# Substitutions in a minibinder against acylphosphatase

The target was an acylphosphatase from Gammaproteobacteria.

Target sequence: MAAIIKKAIVKGRVQGVFYRASTREKALSLELCGYAKNLSDGSVEVLAQGEGDKVEELMQWLWTGSPASDVSAVTLLETVEEPGFTSFTTA

Starting binder sequence: ELERLALLGMTPEQFMRVSDEFDAKGVKLSEEEMREIFRRVGLSDEAFTAYYEYYKRAVKKKQ

Predicted starting complex, target first:
């Protein structure tokens, strides 16, 4: 019932390999909201909001990623208060 | 991935545009659809061929 929010920075070969699209597909299958966003340093920022077990499942899945990706690090960040999300987007 | 970008003859700006198009269209893009994205961004067919060979190897290595 209680929604939680987690944010992570994903490093490695994660841009130009459909990582954000794959993350969105996984997040939607887990009924999560949030986003996956390319950052200028080559990493991907992922924010997920929803049921705690499902958010944790997504965070573990980030190590897998898309077929052509090669994840070297997933770092959880302290999240500042954010508005509720109604979808999962790529940016 | 300075080395990868240099090998493909791709500017960081072009790479960002390709990456954005790939993720916007989803994981089921065909080879031809990816090639058309490269053309729209201003990249040569030779650049796409090099990228696609690299992409296929990355997929295979991870399996």
């Amino acid at each position: 019932m209680a929604a939680i929010i987690k944010k992570a920075i994903v490093k490695g070969r994660v841009q130009g390999v459909f990582y954000r699209a794959s993350t969105r597909e996984k997040a939607l299958s887990l009924e999560l909201c949030g986003y996956a966003k390319n950052l200028s340093d080559g990493s991907v920022e992922v924010l997920a909001q929803g049921e705690g077990d499902k958010v944790e499942e997504l965070m573990q899945w980030l190590w897998t990623g898309s077929p052509a990706s090669d994840v070297s690090a997933v770092t959880l960040l302290e999240t500042v208060e954010e508005p509720g999300f109604t979808s999962f987007t790529t940016a | 991935e300075l080395e990868r970008l240099a090998l493909l003859g791709m500017t960081p700006e072009q790479f960002m545009r390709v990456s954005d198009e790939f993720d916007a269209k989803g994981v089921k893009l065909s080879e031809e659809e990816m090639r058309e994205i490269f053309r729209r961004v201003g990249l040569s067919d030779e650049a796409f061929t090099a990228y696609y060979e690299y992409y296929k190897r990355a997929v295979k290595k991870k399996q």

All structures were computed models of the binder with its target, and all outcomes were predictions drawn from them, not measurements.

## 1. Y55->F

The first trial removed the hydroxyl from binder Y55, whose ring, on helix 4, lay against target F18 and A68. Predicted binding was essentially unchanged, and the starting design remained the reference, the best design so far. Phenylalanine touched the same two residues, suggesting that the ring supplied the packing.

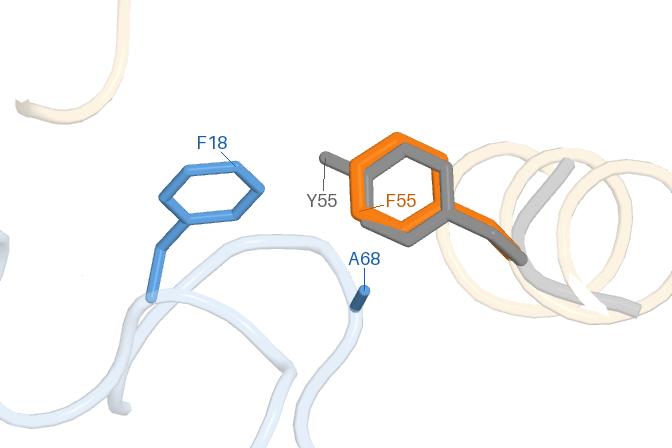
Y55->F beside target F18 and A68, with the old side chain in gray, the new one in orange and target residues in blue. Only one of the repeated predictions is pictured each time, with dashes for its possible hydrogen bonds; the text goes by what most predictions agree on, which may be fewer bonds.

## 2. F22->W/L29->G/Y54->E

Binder F22, on helix 2, and L29, in the following loop, both touched target F18, while Y54 on helix 4 lay against target R13 and hydrogen-bonded to it. The triple substitution ranked lower and was discarded. No reliable binding arrangement emerged. Tryptophan may have crowded F18, glycine may have left it uncovered, or glutamate may have replaced the tyrosine ring poorly, but these effects could not be separated.

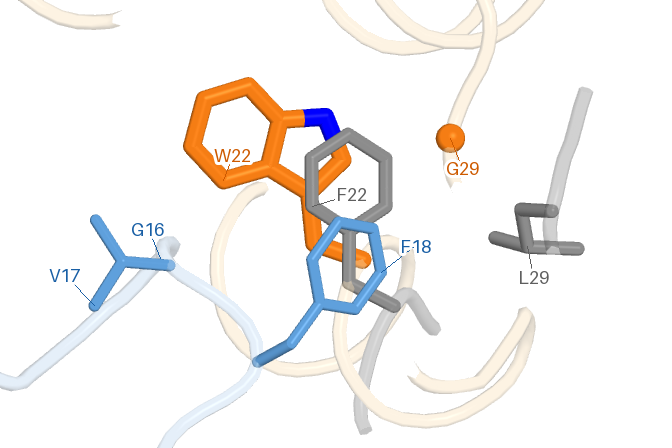
F22->W and L29->G with target G16, V17 and F18.

## 3. D23->F

Binder D23, on helix 2, formed a salt bridge with target R20, hydrogen-bonded to the backbone of R20 and A21, and touched F18. Its replacement by phenylalanine was computed to be strongly unfavorable, and the reference stood. The variant could not be placed on the target with confidence, probably because a bulky, uncharged ring could reproduce none of the carboxylate's polar interactions.

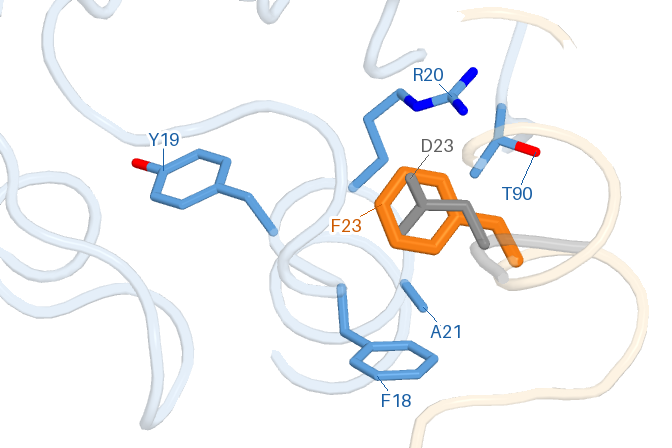
D23->F with target F18, Y19, R20, A21 and T90.

## 4. Y51->R

Arginine replaced binder Y51, a helix 4 residue hydrogen-bonded to the backbone of target G16. The variant was predicted to bind much more weakly and was set aside. Its complex was too uncertain to inspect. Although arginine can donate hydrogen bonds, its flexible, charged side chain was presumably a poor substitute for a hydroxyl held in position by a rigid ring.

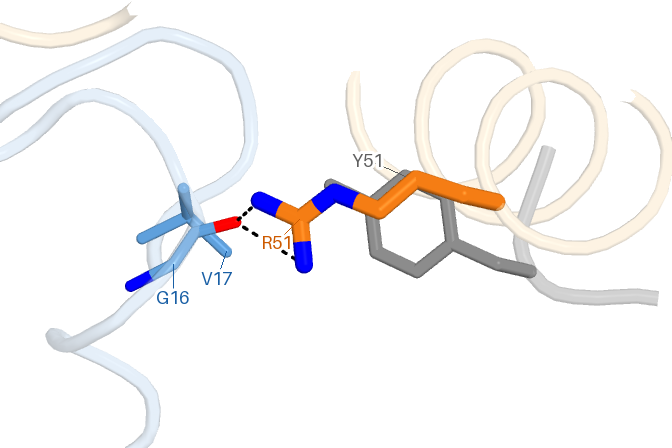
Y51->R near target G16 and V17.

## 5. F22->L

This trial exchanged the aromatic ring of binder F22, which rested on target F18, for the smaller leucine. Predicted binding improved, and the variant became the reference. L22 still touched F18, so the contacts alone did not explain the gain. A branched aliphatic side chain may have fitted more easily among the other binder residues surrounding that ring.

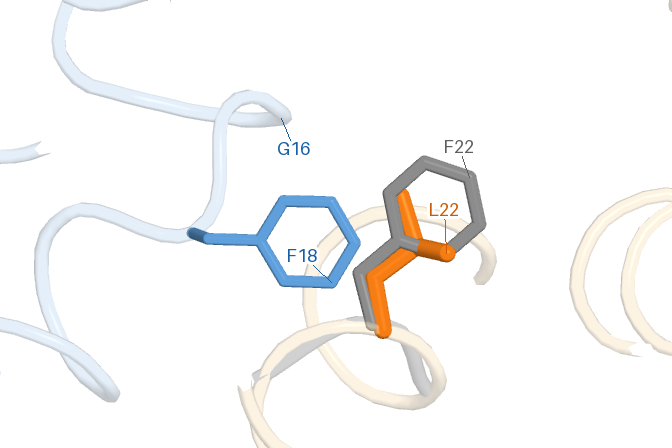
F22->L beside target G16 and F18.

## 6. F15->W/S19->T/V27->P

On binder helix 2, F15 lay against target Q15 and G16, and S19 made hydrogen bonds that included one to the G16 backbone and one, through its own backbone, to R20. Binder V27, in the loop, touched target A21 and S22. With the three substitutions the modelled interface improved, and all were carried forward alongside L22.

W15 preserved the packing and added a hydrogen bond to target Q15. T19 hydrogen-bonded to target R20 and N38 but no longer to G16, and P27 touched target F18 and A21. Elsewhere, the backbones of binder D23 and G26 gained hydrogen bonds to target R24, and binder A58 reached R13. The losses included the hydrogen bond from binder Y54 to target R13 and the contact of binder V59 with target P67. The indole's donor group or a loop stiffened by proline might have helped, but no substitution was tested alone.

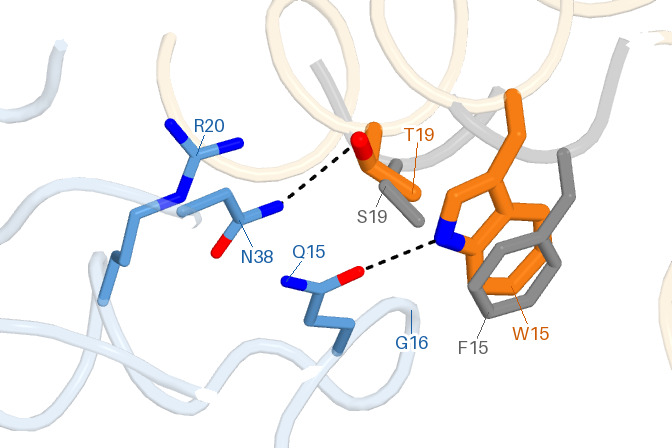
S19->T and F15->W with target Q15, G16, R20 and N38.

## 7. Y51->G

Glycine removed the whole side chain of binder Y51, and with it the group bonded to the target G16 backbone. The design ranked far lower than the reference and was dropped. As with arginine, no dependable complex was obtained. Both results pointed to a need for the tyrosine's well-placed hydroxyl or its ring, although glycine may also have destabilized helix 4.

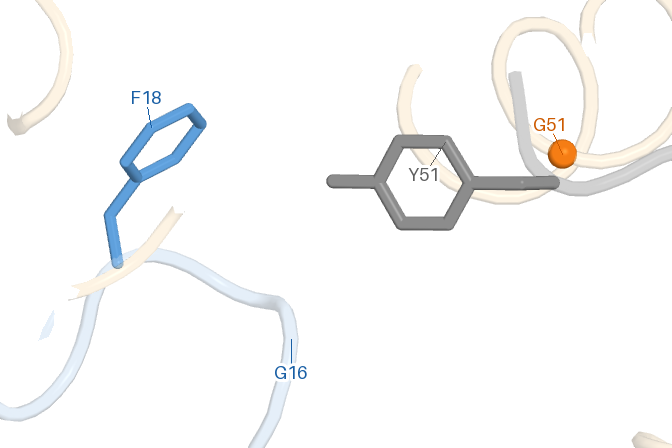
Y51->G near target G16 and F18.

## 8. Y55->F

The substitution from trial 1 was repeated on the current reference, in which binder Y55 still contacted target F18 and A68. This time the variant was predicted to bind more tightly, and it became the reference. F55 kept both partners, while binder V59 regained target P67 and binder P27 lost its contact with F18. The intervening substitutions may have shifted the packing enough for a purely nonpolar ring to be preferred, which would make the value of this substitution dependent on its surroundings.

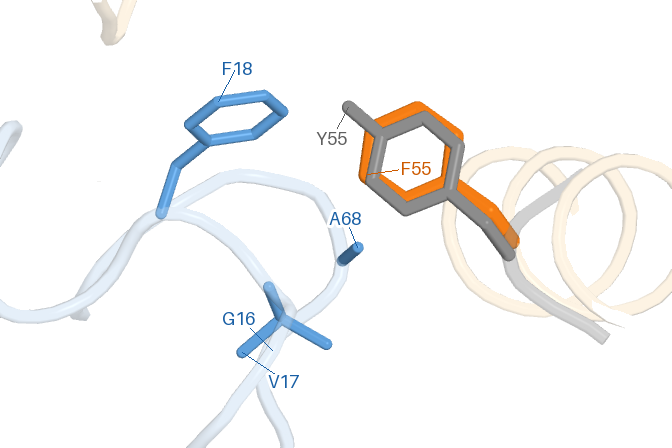
Y55->F with target G16, V17, F18 and A68.

## 9. L2->Y/L22->F/D23->V

Binder L2, on helix 1, only grazed target Q15, whereas L22 lay on target F18 and D23 held its polar network with target R20 and A21. The combination was computed to be highly unfavorable and was not retained. The binder's placement was uncertain. Loss of the carboxylate was the likeliest cause, given trial 3, though reversing the favorable substitution at position 22 may have contributed and the effect of Y2 was unknown.

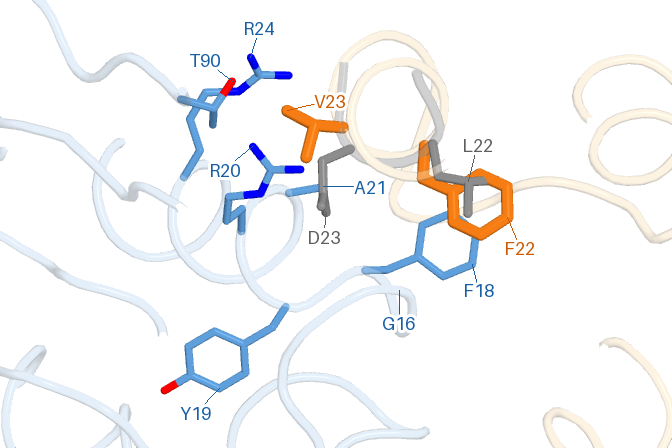
D23->V and L22->F with nearby target residues, including F18, R20, A21 and R24.

## 10. E3->R/L7->E/V59->L

Binder E3 and L7, on helix 1, had no persistent contact with the target, while V59 on helix 4 touched target P67 and A68. The variant ranked about level with the reference, which was kept. R3 and E7 likewise did not engage the target, and L59 had the same partners as valine. Small shifts elsewhere, including a new contact between binder M16 and target N38 and a lost one between binder T19 and target G16, apparently brought no net benefit.

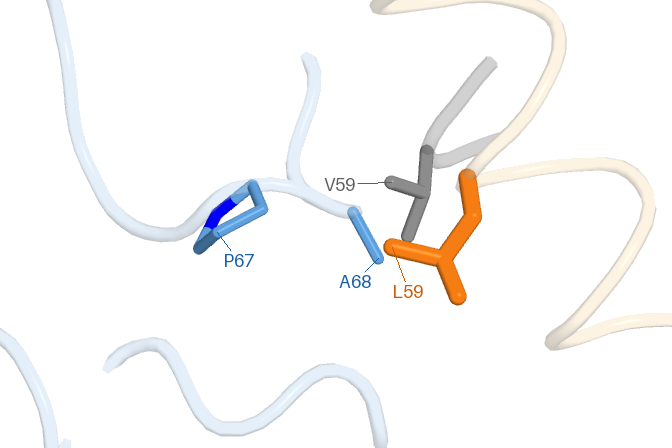
V59->L beside target P67 and A68.

## 11. R4->E

This substitution reversed the charge of binder R4, another helix 1 residue without a stable target partner. Predicted binding stayed about the same, and the reference was retained. E4 also made no lasting contact, which probably explained the tolerance. The hydrogen bond from binder W15 to target Q15 disappeared at no evident cost.

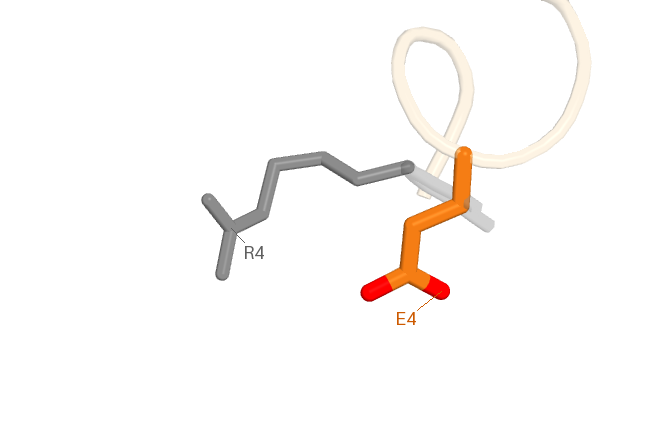
R4->E, with no target residue close enough to be drawn.

## 12. V59->L

Leucine was next introduced alone in place of binder V59, against target P67 and A68. The substitution was computed to be roughly neutral and was not adopted. L59 kept both contacts, and the shifts at binder M16 and T19 seen in trial 10 recurred. This target loop appeared to accept either aliphatic side chain without rewarding the extra carbon.

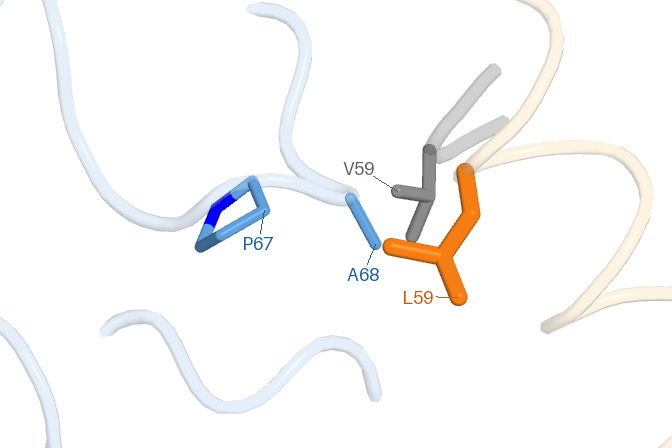
V59->L alone, with target P67 and A68.

## 13. R57->A

Binder R57, on helix 4 but without sustained contact with the target, was shortened to alanine. The modelled interface neither improved nor deteriorated appreciably, so the reference stood. A57 formed no steady contact either. Even on a helix that met the target, a side chain outside the interface seemed dispensable.

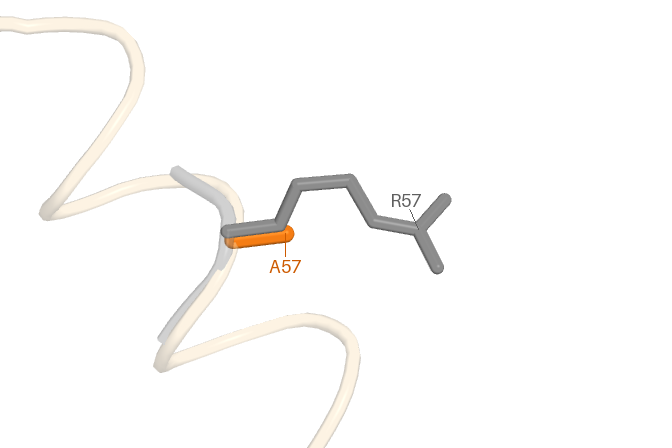
R57->A, with no target residue within drawing distance.

## 14. M34->I

On helix 3, binder M34 touched target F18 and was replaced by the beta-branched isoleucine. Predicted binding was effectively unchanged, and methionine was kept. I34 still reached F18, binder P27 gained a contact with target S22, and binder W15 lost both its packing and its hydrogen bond with target Q15. Preserving a hydrophobic contact with F18 may have been sufficient here.

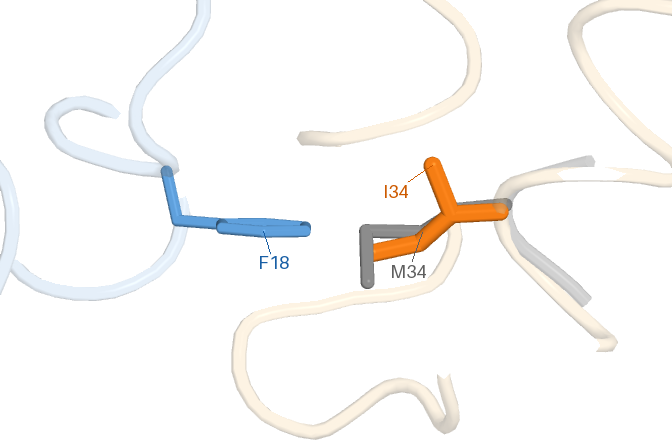
M34->I beside target F18.

## 15. D23->T

Threonine, small and polar but uncharged, replaced binder D23, which paired with target R20 and bonded to the backbone of R20 and A21. Predicted binding was greatly reduced, and the reference was unaltered. T23 hydrogen-bonded to R20 and touched R20, A21 and T90, but the salt bridge and the bonds to the target backbone were gone. So were the bonds to target R24 and the contacts of binder W15 with Q15. A hydroxyl apparently could not stand in for the carboxylate.

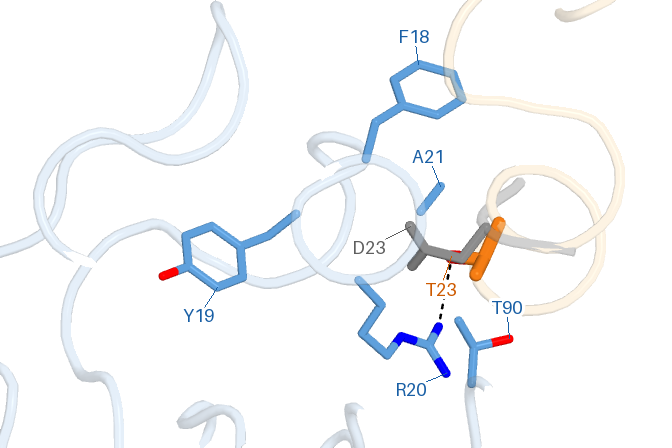
D23->T with target F18, Y19, R20, A21 and T90.

## 16. D23->E

Glutamate kept the charge of binder D23 while lengthening by one methylene the side chain that engaged target R20 and A21. The modelled interface deteriorated sharply, and the variant was rejected. E23 hydrogen-bonded to the backbone of target F18, Y19 and A21 but made no salt bridge with R20, and binder positions 23 and 26 lost their bonds to target R24. The longer side chain probably put the carboxylate out of register, implying that reach mattered as well as charge.

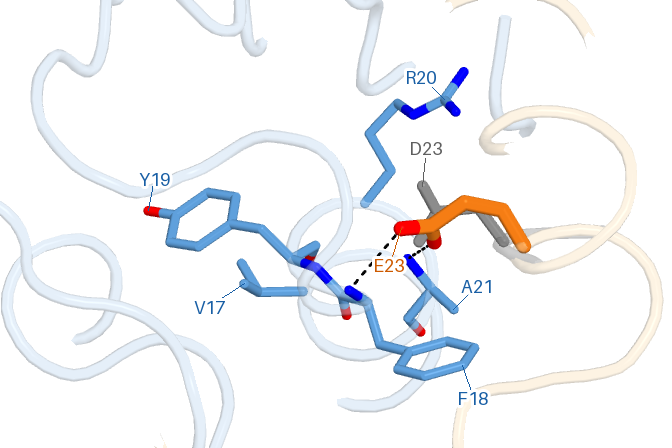
D23->E with target V17, F18, Y19, R20 and A21.

## The final design and what the predictions favor

The best design was that of trial 8, carrying F15->W/S19->T/F22->L/V27->P/Y55->F. It ranked far higher than the starting design, and its interface was predicted with confidence.

Final binder sequence: ELERLALLGMTPEQWMRVTDELDAKGPKLSEEEMREIFRRVGLSDEAFTAYYEYFKRAVKKKQ

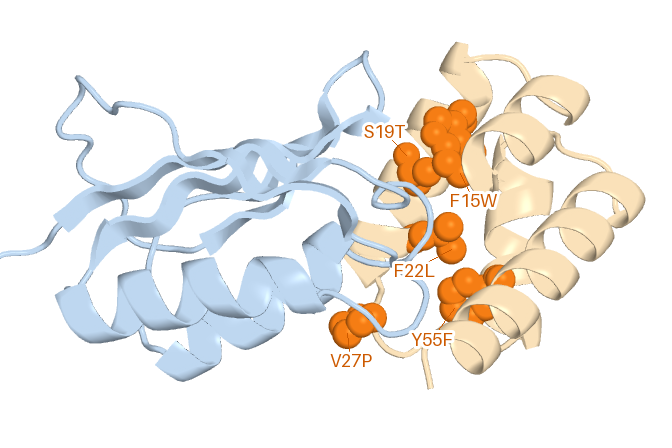
The final complex, with the target in pale blue, the binder in pale orange and the side chains that differ from the start as orange spheres.

The predictions favored a binder with two precise polar anchors: aspartate at position 23, engaging target R20 and the adjacent backbone, and tyrosine at 51, bonded to the backbone of target G16. Around target F18 they favored hydrophobic side chains, with leucine preferred to phenylalanine at 22, leucine retained at 29, methionine or isoleucine at 34 and, once the other substitutions were present, phenylalanine at 55. Binder W15, T19 and P27 were favorable as a group.

On helix 4, binder Y54 lay against target R13, and either valine or leucine at 59 covered target P67 and A68. Binder D20 added a salt bridge to target R20, and K62 hydrogen-bonded to target T64, S66 and S69, although neither was varied. Substitutions away from the interface offered no predicted gain. The changes to avoid were replacements of D23, even by glutamate, and of Y51, since every one tried greatly reduced predicted binding.